Designing a nanobody against an Aha1-like domain from Pedobacter

The target is the Activator of Hsp90 ATPase homologue 1/2-like C-terminal domain-containing protein from Pedobacter. The binder is a nanobody of 117 residues, and both chains are numbered sequentially, without an antibody numbering scheme.

Target sequence: MRIEKSVLINTTPDKIWKVFTNPLITRKLGGIYKTDWNPDSFFGWQNLSGIQITYGRLLDYRPGEYLKHELFTGKDMQELSSVISYTTMFKHDHTILYATEELFEELTDAEFGDAVSGWEAALQELKKVAESPSDLKIK

Starting nanobody: EVQLVESGGGLVQPGGSLRLSCAASGGSFRYPMMGWFRQAPGKEREFVAAIFYGTGRTAYADSVKGRFTISADNSKNTAYLQMNSLKPEDTAVYYCAKRKHVFAYDWGQGTLVTVSS

Co-folded model of the target and the binder:
Amino acid sequence: MRIEKSVLINTTPDKIWKVFTNPLITRKLGGIYKTDWNPDSFFGWQNLSGIQITYGRLLDYRPGEYLKHELFTGKDMQELSSVISYTTMFKHDHTILYATEELFEELTDAEFGDAVSGWEAALQELKKVAESPSDLKIK
Amino acid sequence: EVQLVESGGGLVQPGGSLRLSCAASGGSFRYPMMGWFRQAPGKEREFVAAIFYGTGRTAYADSVKGRFTISADNSKNTAYLQMNSLKPEDTAVYYCAKRKHVFAYDWGQGTLVTVSS
């Protein structure tokens, strides 16, 4: 099963990618990505209480352009659940963010529908943060 | 769109217990995660507990570990939060949440828990 979604974001690719990579900005989404940003490193979402929510592995990261990572499931988080990729396309005065998830788990129709709607909601939350005026210091 | 309805809040003395319920309708109940958050007056909403679909893994904020237990009954589309050894600092509005994505949740309306003498 495969999910492909996109969202138009009224900002630059640089600001969008900082939502993924700058923890001071990422926290506005309720957590951060735990990773050292090197291929084969751990890649997972940690909430603001320090709880590891997802477990995965970084496959490819090209700064400002592309991110691809695995998500794991199973008893010891060693079974492949999905592969997620993100890319941006700059259109002069806005950016399109593309997200793809390839699922390796069997989902019911209701679960797949929730996964699709979850992506739609997630991309809207990311859009809101990326478009927000920044008062934060960014390194 | 899923609807989440919390119940079981109330006034309880320190050291007491309460069990919160969250009934879900209108979607997949627990995929990929159900959880509880709380918000005390004048504070930001904070994570309390989660239960993960498929694995049954649970997670708790440090402030509630050993006192609170999250569970789910799939046949009733209901998640529960058993709260034991309650303290005044547990006073908050408790929200049930269903995670749709790592940063996208559906929220209930909340149920008030007051821990006071």

The site on the target includes a helical stretch from Ala110 to Leu126, a strand bearing Trp45, and loops around Ile53 and Gly74. All structures and effects on binding here are a prediction model's estimates, and none has been measured. Each mutant is made from the best design so far, called the reference, and compared with it. Edits always name nanobody residues.

Problem: Arg57 in CDR2 hydrogen-bonds to the backbone of target Gln52 and Ile53 and lies against Met77. Arg99 in CDR3 rests on target Ile53. What do R57I and R99F do?

Solution: Predicted affinity falls, so the starting design remains the reference. Phe99 lies against target Ile53 and Thr54, but Ile57 finds no lasting partner and the nanobody shifts. Isoleucine's side chain cannot donate hydrogen bonds, which may explain the loss.

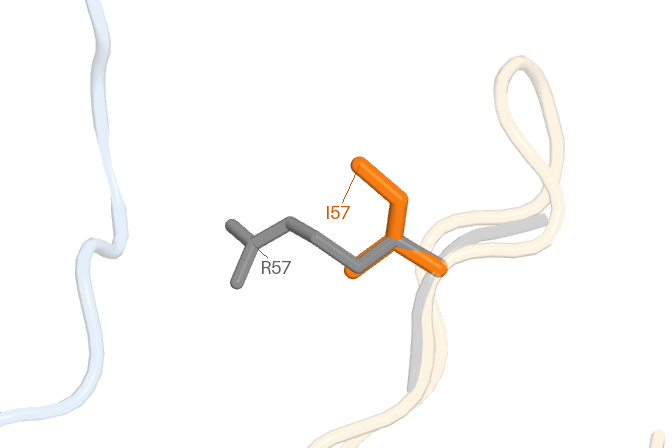
R57I, with the old binder laid onto the new pose and no target residue near enough to draw; close-ups show old side chains in gray, new ones in orange and target residues in blue. Only one of the repeated predictions is pictured each time, with dashes for its possible hydrogen bonds; the text goes by what most predictions agree on, which may be fewer bonds.

Problem: Tyr31 in CDR1 leans on target Leu107 and Glu111, and Tyr53 in CDR2 hydrogen-bonds to that same glutamate. How does a mutant with Y31S and Y53N fare?

Solution: Predicted binding is essentially unchanged, and the reference stays. Neither smaller residue keeps a stable contact, while the nanobody's Lys100 gains a hydrogen bond to target Ser117. The two tyrosines seem dispensable, or their loss is offset.

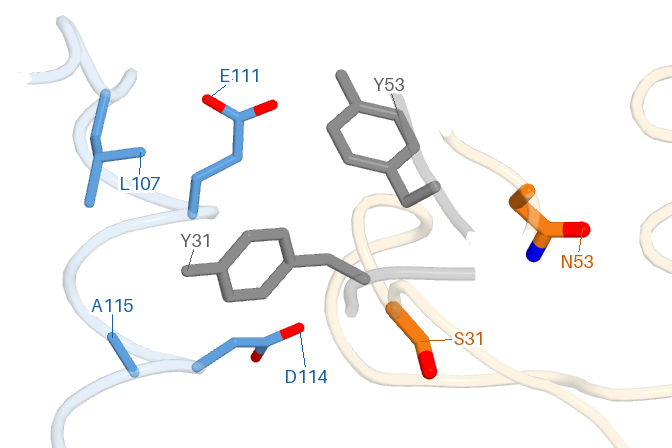
Y31S and Y53N, with target Leu107, Glu111, Asp114 and Ala115.

Problem: In CDR3, His101 sits against target Gly118, Trp119 and Ala122, and Ala104 against target Ala121 and Ala122. What follows from H101S and A104G?

Solution: The mutant scores far below the reference and is dropped. The model cannot place it reliably, so there are no new contacts to read. Both edits remove atoms facing the helix, and glycine adds flexibility, so CDR3 may lose its fit.

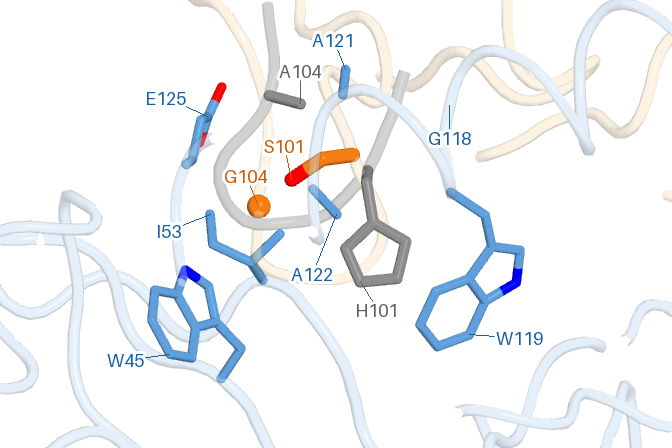
H101S and A104G, with target Gly118, Trp119, Ala121 and Ala122.

Problem: Thr55 in CDR2 touches target Gly74. Phe103 in CDR3 nestles among target Leu29, Trp45, Ala122 and Leu126. What is the effect of T55N and F103W?

Solution: Predicted affinity rises, and this mutant becomes the reference. Trp103 keeps the old neighbors, reaches target Tyr33 and hydrogen-bonds to the backbone of Ala122. Asn55 lies against target Lys75 and bonds to its backbone. The larger indole plausibly fills the hydrophobic pocket better while offering an NH that phenylalanine lacks, though either edit could supply the gain.

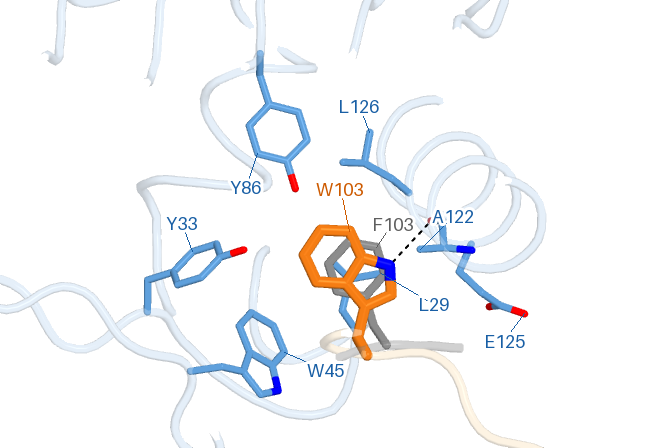
F103W, with target Leu29, Tyr33, Trp45, Ala122 and Leu126.

Problem: In the new reference, Tyr31 rests on target Leu71, and Val102 in CDR3 on target Trp45. How do Y31R and V102L change things?

Solution: Predicted binding is improved, and both edits are carried forward. Leu102 lies against target Trp119, while Arg31 only grazes target Thr73. The longer leucine may suit this aromatic surface, and a positive charge may suit the acidic residues nearby, but the two effects cannot be separated.

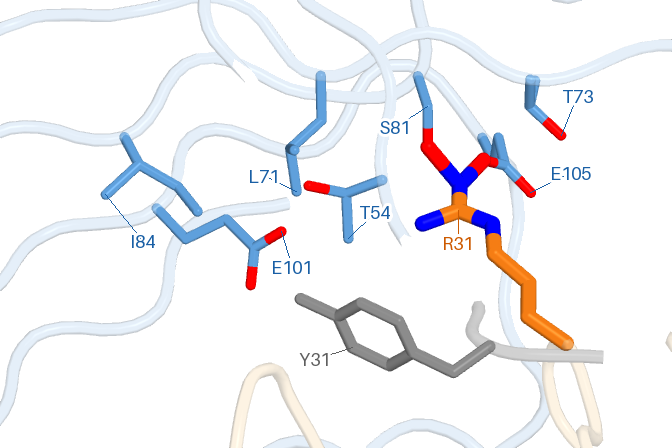
Y31R, with target Leu71, Thr73, Glu101 and Glu105.

Problem: Ser28 in CDR1 touches target Glu111 and hydrogen-bonds to Asp114 through both side chain and backbone. His101 covers target Gly118 and Trp119. What happens with S28Q and H101P?

Solution: The mutant scores about level with the reference, which is kept. Gln28 retains the backbone bond but loses the side-chain one. Pro101 covers target Gly118, Trp119 and Ala122, suggesting that another compact ring can stand in for histidine.

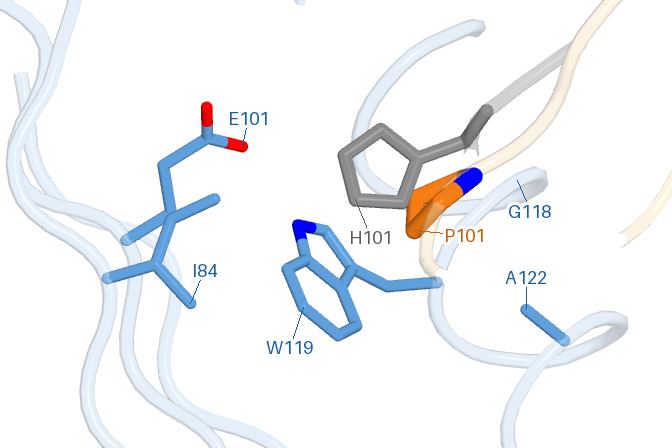
H101P, with target Gly118, Trp119 and Ala122.

Problem: Arg31 brushes target Thr73, and His101 lies on target Gly118 and Trp119. What comes of R31L and H101K?

Solution: Predicted affinity holds steady, and neither edit is adopted. Leu31 has no persistent partner. Lys101 lies along target Ala115, Gly118 and Trp119 and forms a salt bridge with target Glu101. Its long chain apparently replaces the ring's packing, though the charge pair brings no net gain in this mutant.

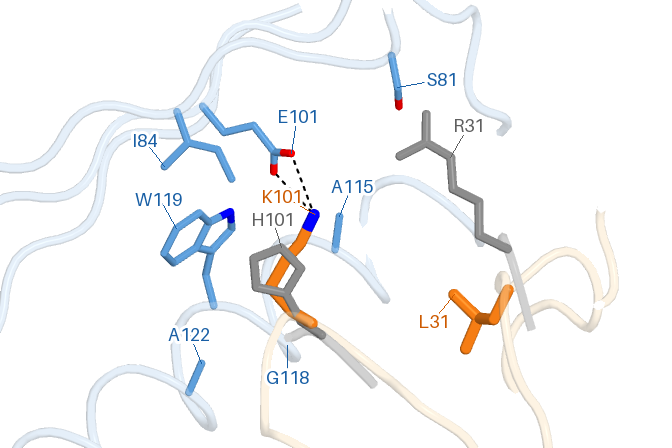
H101K and R31L, with target Glu101, Ala115, Gly118 and Trp119.

Problem: Arg30 in CDR1 lies across target Leu107 and Glu111, and Leu102 meets target Trp119. Where do R30K and L102P leave the design?

Solution: Predicted binding is reduced, so the reference stands. Lys30 keeps only target Glu111. Pro102 trades target Trp119 for Trp45, which it touches and hydrogen-bonds through its backbone. Losing the leucine's packing, or constraining CDR3 at this point, could be the cost.

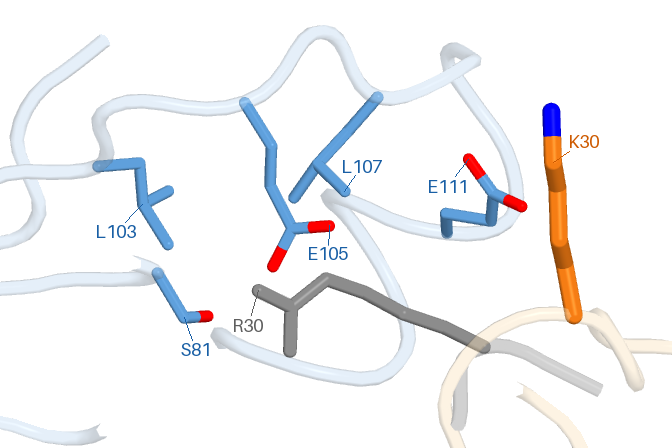
R30K, with target Glu105, Leu107 and Glu111.

Problem: Ser28 hydrogen-bonds to target Asp114 and touches Glu111, while Ala104 faces target Ala121 and Ala122. What do S28I and A104H bring?

Solution: This mutant scores below the reference and is set aside. Ile28 loses the bonds to target Asp114 and only skims Glu111. His104 still meets both alanines, but the nanobody's Trp103 loses target Tyr33. A nonpolar group beside an aspartate may be unfavorable, as may extra bulk against the helix.

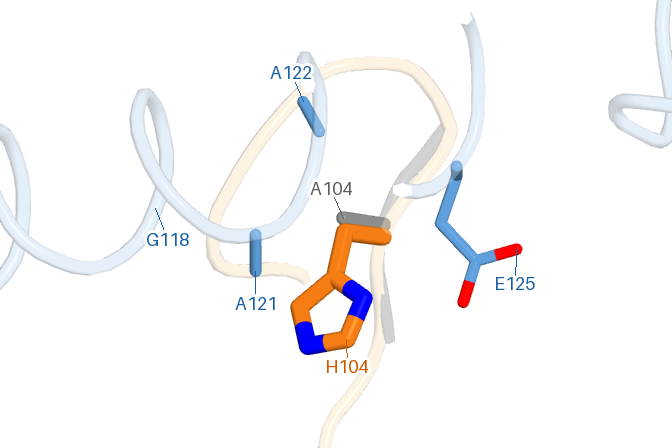
A104H, with target Gly118, Ala121, Ala122 and Glu125.

Problem: In CDR2, Phe52 lightly touches target Gln52 and Ile53, and Gly54 has no regular partner. His101 rests on target Gly118 and Trp119. What results from F52H, G54I and H101T?

Solution: Predicted affinity falls sharply, and the reference is retained. His52 meets target Met77, Ile54 meets target Lys75 and Met77, and Thr101 keeps the histidine's neighbors. Elsewhere, Ser28 and Arg57 lose hydrogen bonds, and the nanobody's Asp106 comes near the like-charged target Asp114. These wider changes may matter, but no single edit can be blamed.

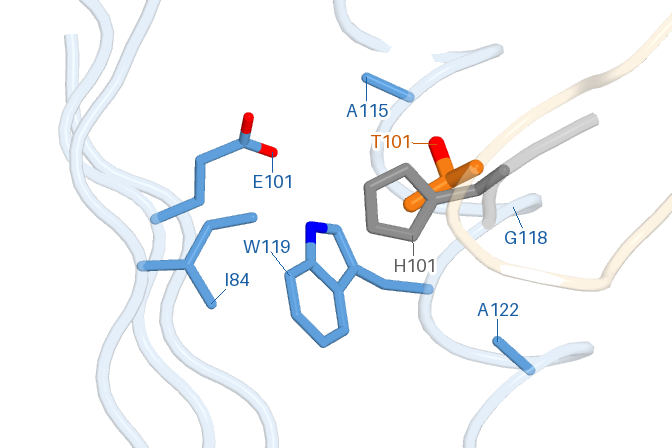
H101T, with target Glu101, Gly118 and Trp119.

Problem: His101 contacts target Gly118 and Trp119, and Tyr105 in CDR3 just reaches target Glu125. How does the pair H101Y and Y105F compare?

Solution: The pair scores below the reference and is not kept. Tyr101 preserves the packing and adds a hydrogen bond to target Glu101, while Phe105 loses its slight contact. The contacts do not readily explain the decline.

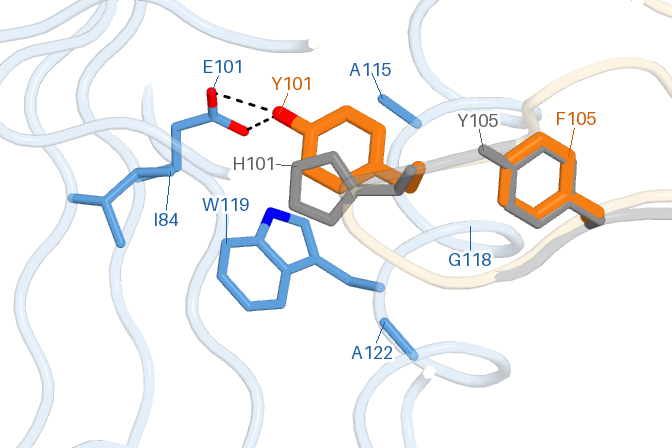
H101Y and Y105F, with target Glu101, Gly118 and Trp119.

Problem: Arg30 rests on target Leu107 and Glu111, and Arg31 grazes target Thr73. What happens when R30M and R31T remove both charges?

Solution: Predicted binding is about the same, leaving the reference in place. Met30 brushes target Glu105, Leu107 and Glu111, and Thr31 holds no contact. Neither arginine appears essential, perhaps because exposed charges are well served by water.

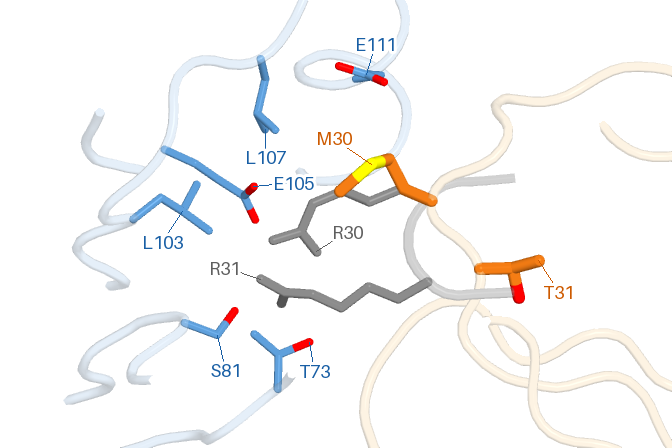
R30M and R31T, with target Thr73, Glu105, Leu107 and Glu111.

Problem: Ser28 bonds to target Asp114 and touches Glu111, Met33 in CDR1 lies on target Ile53, and Gly54 has no steady partner. What do S28T, M33V and G54I do together?

Solution: Predicted affinity rises, making this mutant the reference. Thr28 keeps the hydrogen bonds and fits against target Ala110, Glu111 and Asp114. Val33 loses contact, Ile54 settles on target Gly74, and the nanobody's Asn55 regains its bond to the backbone of target Lys75. Threonine retains serine's hydroxyl and adds a methyl group, a plausible benefit, although the credit belongs to the three edits jointly.

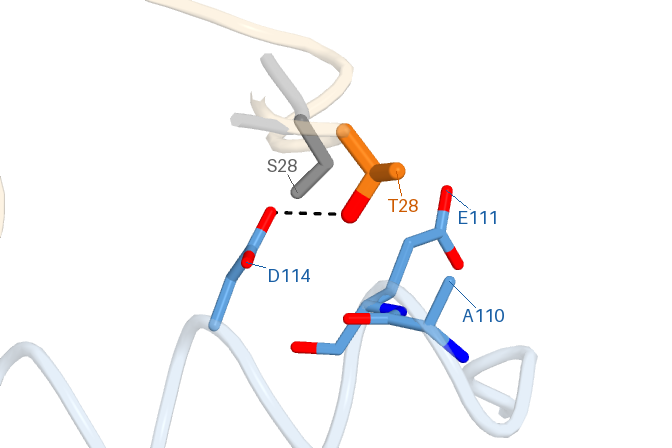
S28T, with target Ala110, Glu111 and Asp114.

Problem: Ile54 now rests on target Gly74, and His101 on target Gly118 and Trp119. What is the outcome of I54H and H101D?

Solution: Predicted binding is greatly reduced, and the edits are discarded. His54 only skims target Thr73 and Gly74. Asp101 loses target Trp119 and sits close to target Glu101. Repulsion between the two acids is a likely contributor, along with poorer packing.

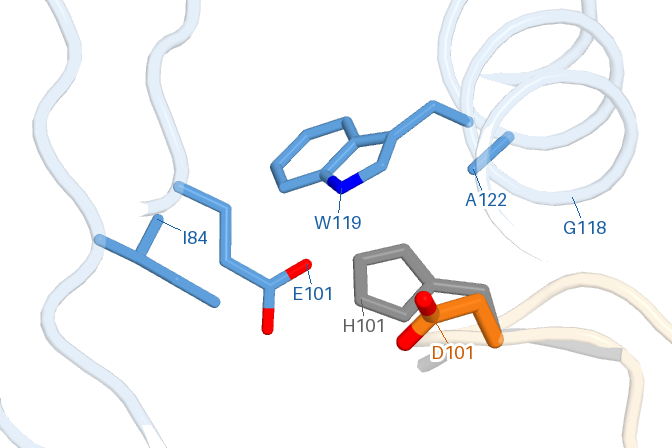
H101D, with target Glu101, Gly118 and Trp119.

Problem: Lys100 in CDR3 hydrogen-bonds to target Ser117 and runs along Gly118 and Ala121. Tyr105 lightly touches target Glu125. How do K100H and Y105T fare?

Solution: The mutant scores far below the reference, which stays. His100 keeps only target Gly118, Thr105 has no stable contact, and several CDR1 contacts disappear. Histidine probably lacks lysine's reach along the helix, and the tyrosine may matter more than its slight contact suggests.

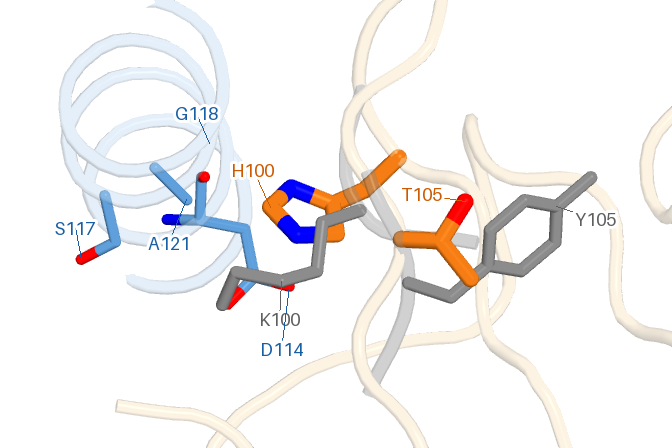
K100H and Y105T, with target Asp114, Ser117, Gly118 and Ala121.

Problem: His101 lies against target Gly118 and Trp119, and Ala104 against target Ala121 and Ala122. What follows from H101G and A104R?

Solution: Predicted affinity falls steeply, and the reference is unchanged. No trustworthy arrangement of the complex emerges. Glycine presumably leaves the helix uncovered, while arginine may be too large for the alanine's space.

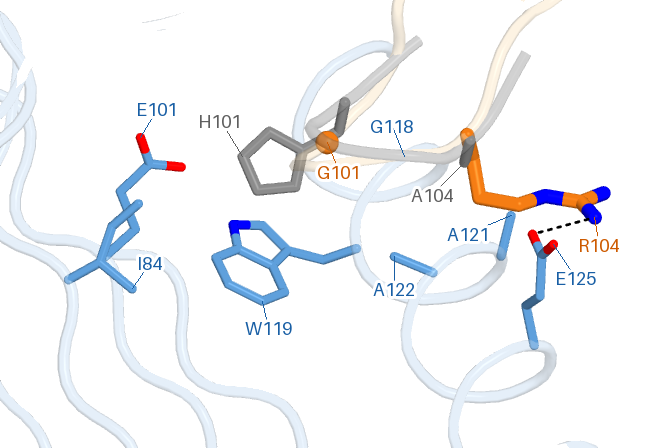
H101G and A104R, with target Gly118, Trp119, Ala121 and Ala122.

The best design carries S28T, Y31R, M33V, G54I, T55N, V102L and F103W. It scores far above the start, and its interface is predicted with confidence.

Final nanobody: EVQLVESGGGLVQPGGSLRLSCAASGGTFRRPVMGWFRQAPGKEREFVAAIFYINGRTAYADSVKGRFTISADNSKNTAYLQMNSLKPEDTAVYYCAKRKHLWAYDWGQGTLVTVSS

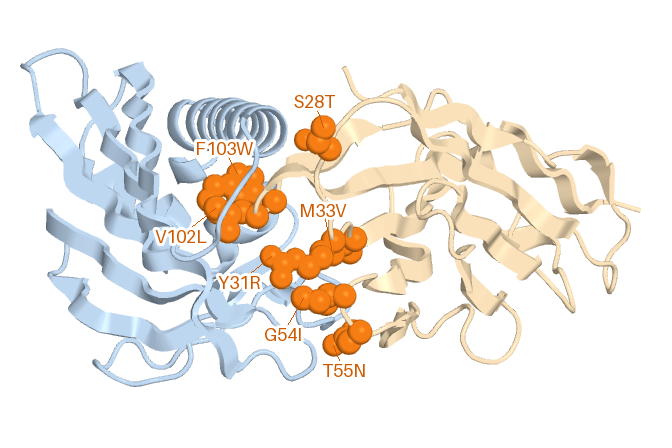
The final complex, with the target in pale blue, the nanobody in pale orange and side chains that differ from the start as orange spheres.

Because the edits come in groups, preferences at single positions are inferences. The predictions favor an interface built on CDR3, with tryptophan at nanobody position 103 in the pocket of target Leu29, Tyr33, Trp45, Ala122 and Leu126. Around it they favor leucine at 102 against target Trp119, lysine at 100 reaching target Ser117, and a small alanine at 104. Position 101 accepts histidine, proline or lysine over target Gly118 and Trp119.

In CDR1, the predictions favor a small hydroxyl side chain at 28 for target Asp114. Positions 30 and 31 are tolerant, even though their arginines form salt bridges with target Glu105 in the final model. In CDR2, the favored design has isoleucine at 54 against target Gly74, with Asn55 and Arg57 bonding to the backbone of the target's loops.

The predictions disfavor an acid at nanobody position 101, next to target Glu101, and mutants with glycine, serine, threonine or tyrosine there also score lower. So do those that replace Arg57, Lys100, Ala104 or Tyr105, or put isoleucine at 28 or proline at 102.